# A nanobody against an SRPBCC family protein from Enterobacterales

Target sequence: MESTVASLVIQRDIEEVWAIIEKFHALSTWHPAVVSSEFEEGYTEDVVGAVRRVILGSGACGTEKLIRKDSEAYVLTYSFETAPLPVENYLSTIQLLPTRNPGNTHVVWSASFDCKPDLCSEMRRVLENDVYLAGIKALQTATV

Starting nanobody (VHH): EVQLVESGGGLVQAGGSLRLSCVASGITIRGGFLAWYRQPPGNERDWVATIWGRSIGYADSVKGRFTVSRDNAKNTLYLQMNSLEPEDTATYYCWDFKGDIWGQGTLVTVSS

Modelled complex:
Amino acid sequence: MESTVASLVIQRDIEEVWAIIEKFHALSTWHPAVVSSEFEEGYTEDVVGAVRRVILGSGACGTEKLIRKDSEAYVLTYSFETAPLPVENYLSTIQLLPTRNPGNTHVVWSASFDCKPDLCSEMRRVLENDVYLAGIKALQTATV
Amino acid sequence: EVQLVESGGGLVQAGGSLRLSCVASGITIRGGFLAWYRQPPGNERDWVATIWGRSIGYADSVKGRFTVSRDNAKNTLYLQMNSLEPEDTATYYCWDFKGDIWGQGTLVTVSS
Repeated sequence: MESTVASLVIQRDIEEVWAIIEKFHALSTWHPAVVSSEFEEGYTEDVVGAVRRVILGSGACGTEKLIRKDSEAYVLTYSFETAPLPVENYLSTIQLLPTRNPGNTHVVWSASFDCKPDLCSEMRRVLENDVYLAGIKALQTATV
Repeated sequence: EVQLVESGGGLVQAGGSLRLSCVASGITIRGGFLAWYRQPPGNERDWVATIWGRSIGYADSVKGRFTVSRDNAKNTLYLQMNSLEPEDTATYYCWDFKGDIWGQGTLVTVSS
């Protein structure tokens, strides 16, 4: 069992940030690595159990399932149905936290997963930098 | 049928350079998670480098000396190896995660 996390304080109101990320299917509207995201066939709402199909700029494809969405706690948790990289049992959470400055948001994006022992450091690096930190930075200026 | 074929190995003196190729068929390498591994004689297979989209990672032992790249039009993954050392002597393999497929390998021998 591996775990990883990226976090950053961004200069954006927590309700604006939540309004963006709670639209689970609409990942491509804000995440710079994502070219296309949409509900998988058979899903029409961003509720627990929904599956999104995600296509990255590289052409990589995966499907992800919404596990938890808590608007009072500002928590969104998802898993992979079809993984785009060599991790198993992937479970990831975005949590928003207030800061002393009410115009800022502390964004924490974390995951737990399994990997081949010789790839685990690389999987942590890829997820932290190219997925989580890149996405968190983009939330600062994303359109609502 | 998915197949990976490595080439470009050979004998080179320490300090020299080689460029390895891994040609894929039956899959497209664009968007895939691919890796280079190497197996020194009599030893286990060791991770060398990965490429996934624009994300590229290297083992500490090769960082700064080796460069991974790909040519999507030729469906080919490359490993440029510079400043080669005798401990780089190994059979080099490419690996595709999605298909869980290895190539047959290409031998690199670095003499002092």

The site on the target combined a loop from Ala83 to Val87, a strand-and-loop stretch from Leu56 to Cys61, and a helical surface where Leu119, Met123 and Val126 lay among charged residues. Numbering is sequential along each chain and follows no antibody scheme. All structures and binding changes here were computed, not observed. Each mutant was built on, and compared with, the best design so far, called the baseline.

## CDR1 and CDR2 across the site

Phe33→Leu, in CDR1, replaced a ring that lay against the target's Leu85, Pro86 and Met123. The predicted outcome was a loss of affinity. The mutant could not be placed reliably, and leucine may have been too small to bridge loop and helix.

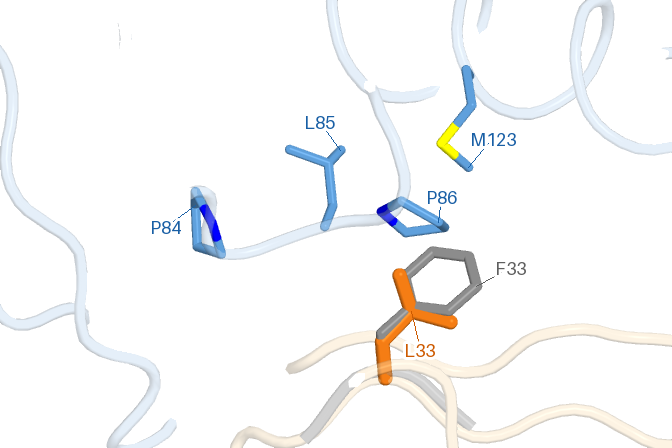
Phe33→Leu overlaid on the baseline pose near target Leu85, Pro86 and Met123, with the old side chain gray, the new one orange and target residues blue. Here and below, any dashes link polar atoms that lie close in one sampled model; the discussion ignores those that don't recur across predictions.

Gly57→Asn altered a CDR2 residue whose backbone hydrogen-bonded to the target's Glu122. The computed effect on affinity was detrimental, and no dependable pose emerged. A side chain here may have crowded the helix.

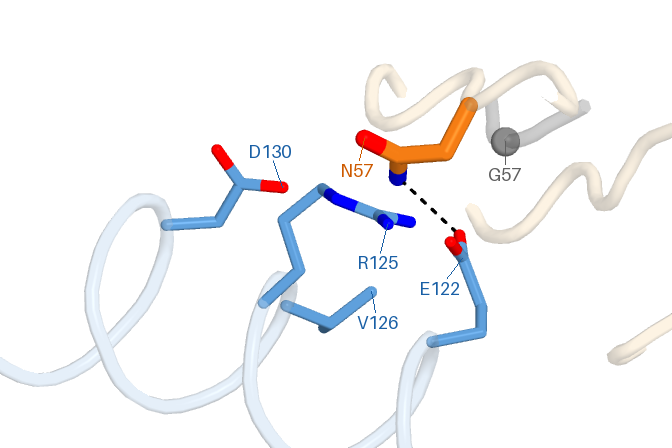
Gly57→Asn beside target Glu122, Arg125 and Val126.

Ser55→Tyr, also in CDR2, replaced a serine hydrogen-bonded to the target's Arg125 and Asp130. It was predicted to reduce affinity, and its docking was uncertain. Tyrosine holds its hydroxyl much farther out, probably beyond where those partners could use it.

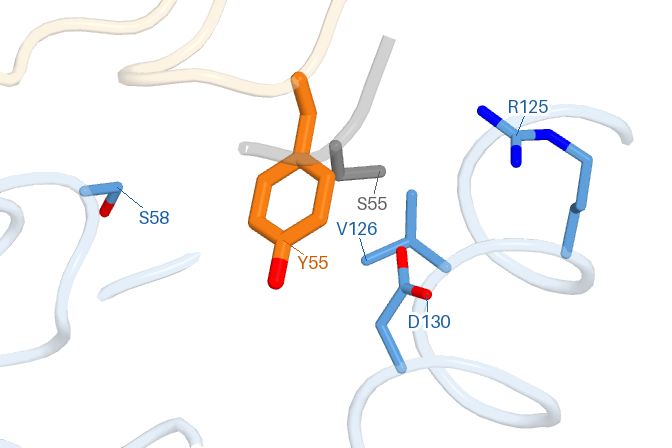
Ser55→Tyr near target Arg125, Val126 and Asp130.

Gly31→Met changed a CDR1 glycine that made a backbone-to-backbone hydrogen bond with the target's Ser58. Modelled binding was diminished, with no convincing placement. So close an approach may depend on glycine's size or flexibility.

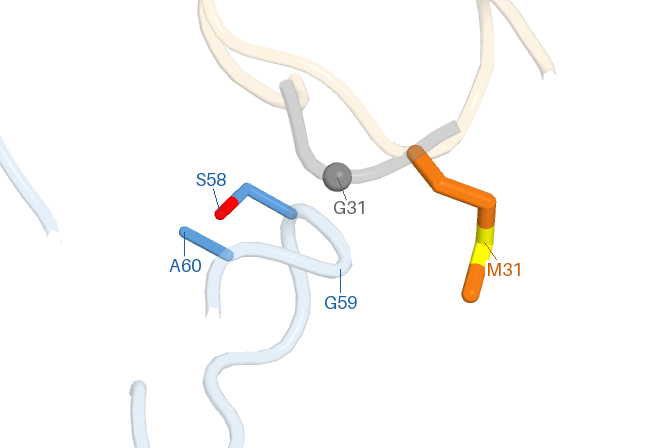
Gly31→Met opposite target Ser58, Gly59 and Ala60.

Next door, Arg30→Ile replaced an arginine that only brushed the target's Gly57, Ser58 and Gly59. The prediction was a gain of affinity, and Ile30 entered the baseline. Isoleucine merely grazed Ser58, so the contacts did not explain the gain.

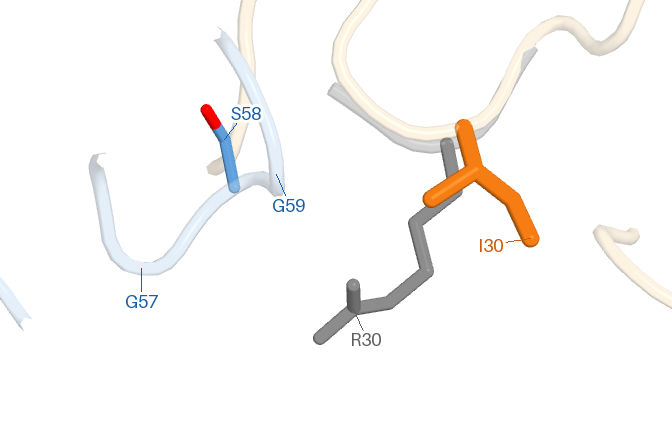
Arg30→Ile beside target Gly57, Ser58 and Gly59.

## CDR3 at the target's proline-containing loop

Phe97→Ile replaced a CDR3 ring resting on the target's Leu85 and Pro86. The predicted effect was strongly detrimental, and the pose was unresolved. A branched side chain presumably could not reproduce the flat face that an aromatic ring offers to proline.

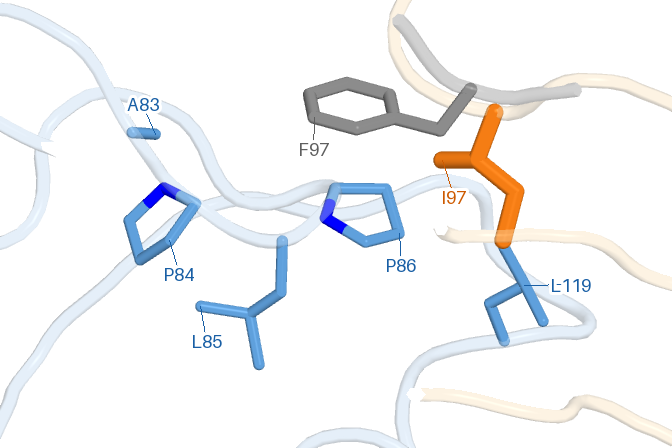
Phe97→Ile overlaid on the baseline pose near target Pro84, Leu85 and Pro86.

Phe97→Tyr added a hydroxyl to that same ring. It was computed to be strongly affinity-enhancing, and Tyr97 joined Ile30 in the baseline. Tyrosine kept the packing and hydrogen-bonded to the target's Leu85 backbone, while the binder's Thr50 and Gly57 lost their bonds to target Glu122. The new bond may have helped in this background, but with contacts shifting elsewhere it could not take sole credit.

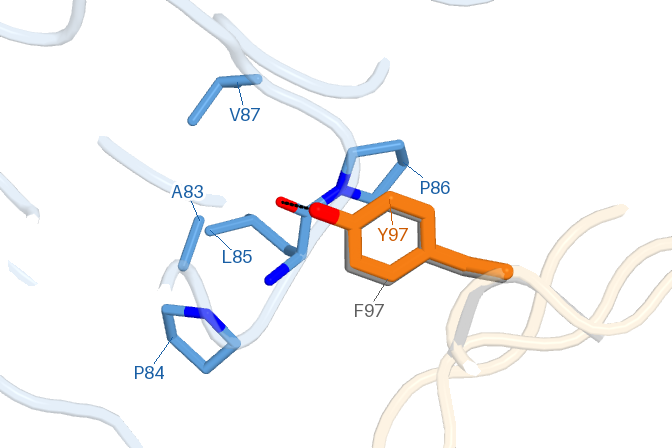
Phe97→Tyr against target Leu85, Pro86 and Val87.

## CDR2 between strand and helix

Trp52→Tyr changed a residue that contacted the target's Leu56, Ala60, Pro84, Leu85 and Val126 and hydrogen-bonded to the Pro84 backbone. Predicted binding was greatly diminished, and no trustworthy complex resulted. A single ring probably could not both span those surfaces and place a donor where the indole NH had been.

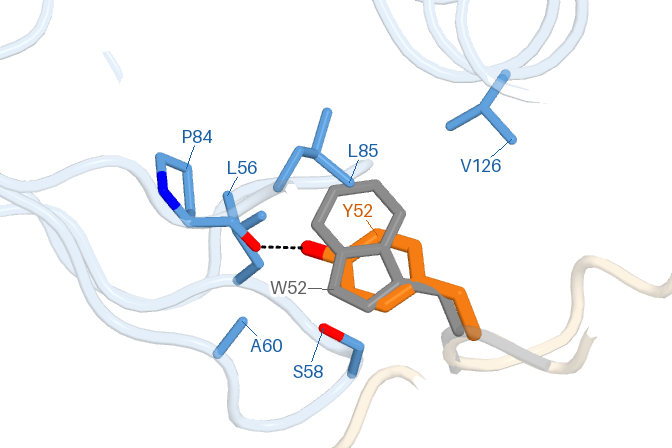
Trp52→Tyr among target Leu56, Ala60, Pro84, Leu85 and Val126.

Thr50→Phe replaced a CDR2 threonine that by now had only glancing contact with the target's Leu119 and Glu122. The predicted outcome was a gain of affinity, and Phe50 was carried forward. The ring settled against target Glu122, Met123 and Val126, while the binder's Trp95 traded contact with Leu119 for Lys116. Phenylalanine likely covered nonpolar helix surface that threonine was too short to reach.

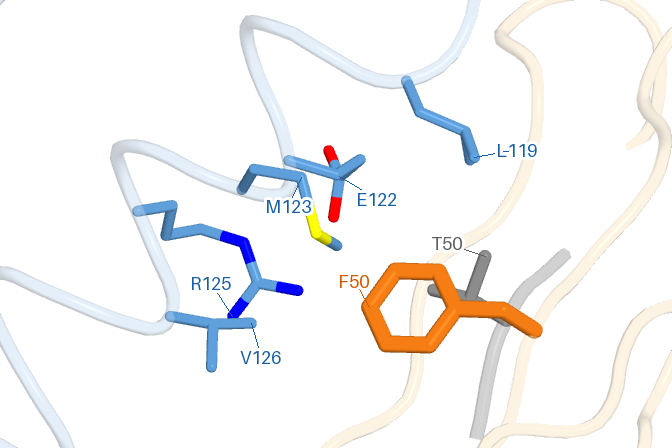
Thr50→Phe facing target Glu122, Met123 and Val126.

Gly53→Asn added a side chain where CDR2 just skimmed the target's Ser58. Essentially no effect on affinity was predicted, and the baseline kept glycine. Asparagine met target Leu56 and Ser58 and hydrogen-bonded to both the backbone and side chain of Ser58. Those bonds may only have repaid the cost of displacing water.

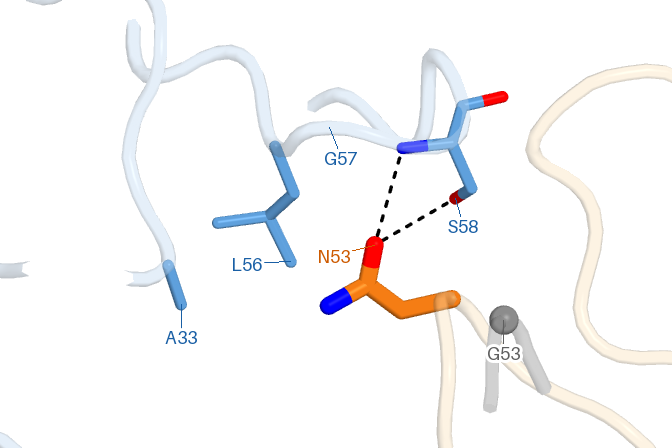
Gly53→Asn near target Leu56, Gly57 and Ser58.

## CDR1 and CDR3 along the target's loops

Ile30→Arg restored the original residue where isoleucine lightly touched the target's Ser58 and Gly59. It was computed to be about affinity-neutral, so Ile30 stayed. Arginine hydrogen-bonded to the target's Gly57 backbone. The earlier advantage of isoleucine apparently depended on the rest of the design.

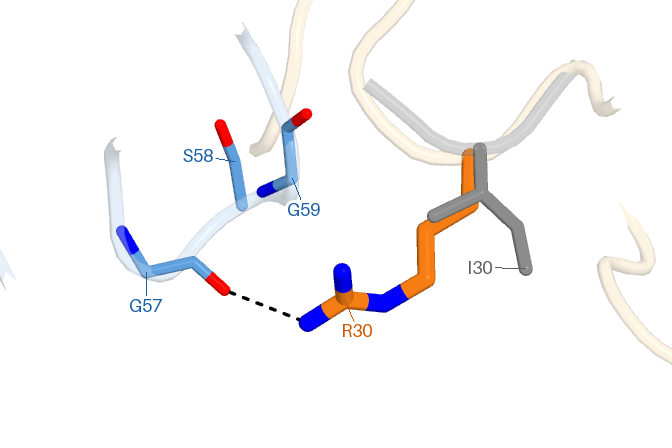
Ile30→Arg beside target Gly57, Ser58 and Gly59.

Tyr97→Phe removed the hydroxyl from a residue that covered the target's Pro84, Leu85 and Pro86 and bonded to the Leu85 backbone. Modelled binding was largely unaffected, and Tyr97 was retained. Phenylalanine kept all the packing without the bond. With Phe50 present, the ring seemed sufficient, despite the large predicted gain when tyrosine first went in.

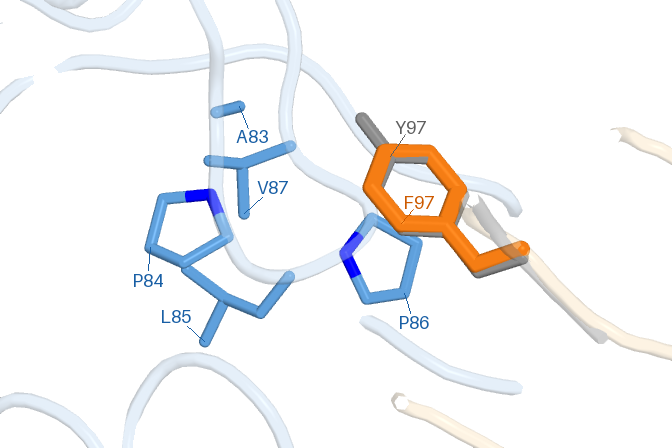
Tyr97→Phe against target Pro84, Leu85 and Pro86.

Phe33→Leu was tried on the current baseline, where the ring still lay on the target's Leu85, Pro86 and Met123. The predicted outcome was a large loss of affinity, again without a reliable pose. The mutations adopted in between had evidently not made this ring dispensable.

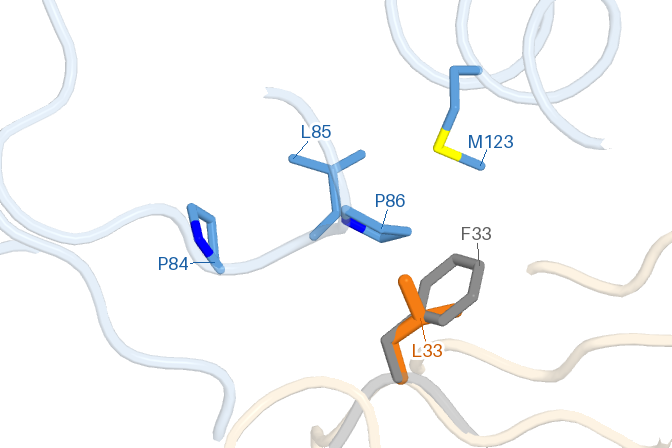
Phe33→Leu overlaid on the baseline pose near target Leu85, Pro86 and Met123.

Tyr97→Thr exchanged the ring over the target's Pro84, Leu85 and Pro86 for a short side chain with its own hydroxyl. The computed effect was strongly detrimental, and the placement was doubtful. Together with the isoleucine and phenylalanine mutants, this suggested that the aromatic ring was what the position required.

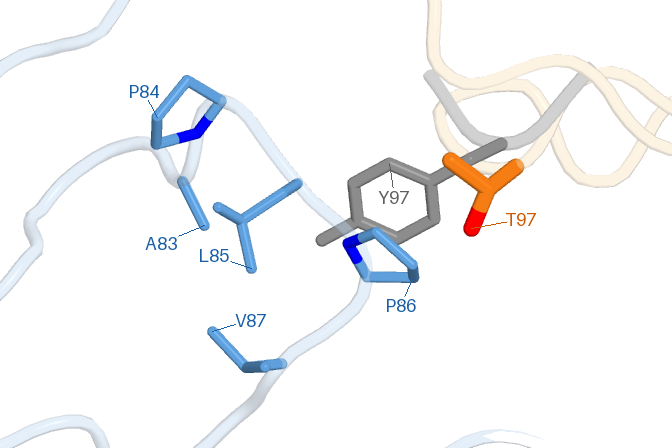
Tyr97→Thr near target Pro84, Leu85 and Pro86.

Phe33→Val put a small, β-branched residue in place of the ring on the target's Leu85, Pro86 and Met123. It was predicted to be strongly affinity-reducing and yielded no credible binding mode. As with leucine, hydrophobicity without the ring's reach appeared insufficient.

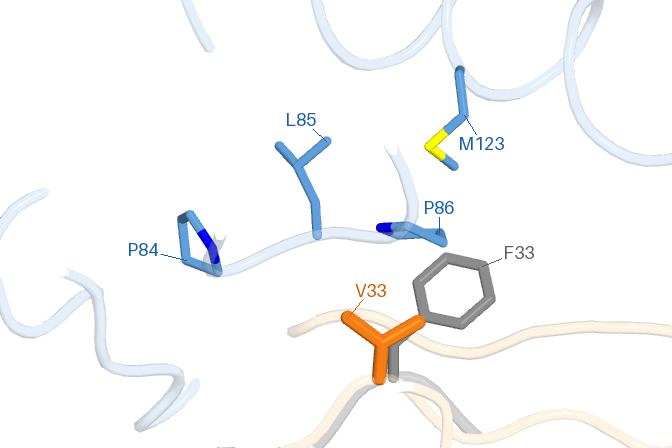
Phe33→Val near target Leu85, Pro86 and Met123.

Lys98→Phe changed a CDR3 lysine that made only marginal contact with the target's Cys61. Predicted binding was diminished, and lysine stayed. The new ring leaned on target Pro84, but the binder's Tyr97 lost its own contact there, so the neighbours may have competed for one surface.

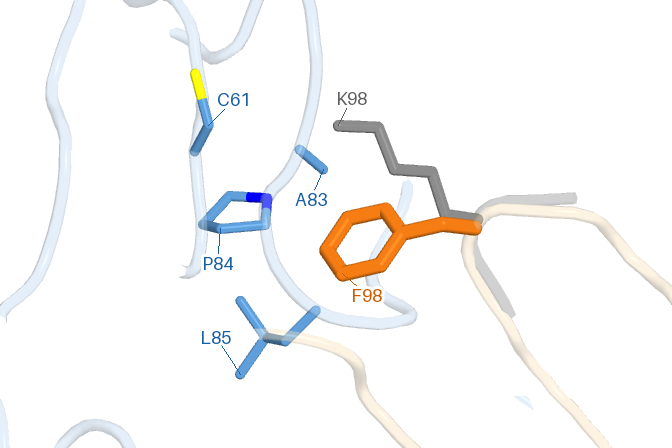
Lys98→Phe near target Cys61, Pro84 and Leu85.

## The resulting complex

The best design carried Arg30→Ile, Thr50→Phe and Phe97→Tyr. It was predicted to bind far better than the starting nanobody, with moderate confidence in the modelled interface.

Final sequence: EVQLVESGGGLVQAGGSLRLSCVASGITIIGGFLAWYRQPPGNERDWVAFIWGRSIGYADSVKGRFTVSRDNAKNTLYLQMNSLEPEDTATYYCWDYKGDIWGQGTLVTVSS

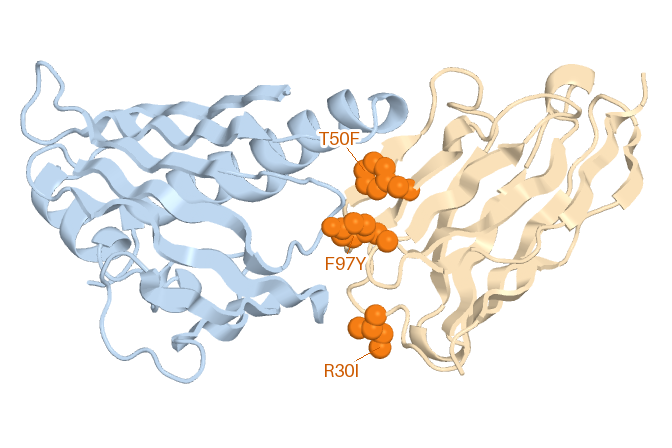
The whole final complex, with the target pale blue, the binder pale orange and side chains that differ from the start as orange spheres.

## What the target wants from a binder

The predictions favor an aromatic core over the target's Pro84–Pro86 loop and the adjacent helix. On the binder, that means phenylalanine at 33 to bridge Leu85, Pro86 and Met123, tryptophan at 52 to span the site and bond to the Pro84 backbone, and phenylalanine at 50 to cover Met123 and Val126. Position 97 needs a ring, with tyrosine and phenylalanine about equal in the final background. The binder's Trp47 and Trp95 also contacted the target but were never varied.

Around that core, the predictions favor keeping the binder's glycines at 31 and 57 and its serine at 55, which bonded to target Asp130. Positions 30 and 53 tolerated the alternatives tried in the final background, where extra hydrogen bonds brought no predicted gain. The changes to avoid are smaller side chains in place of the rings at 33, 52 and 97, added bulk at 31, 55 and 57, and a phenylalanine at 98 beside the ring already covering the loop.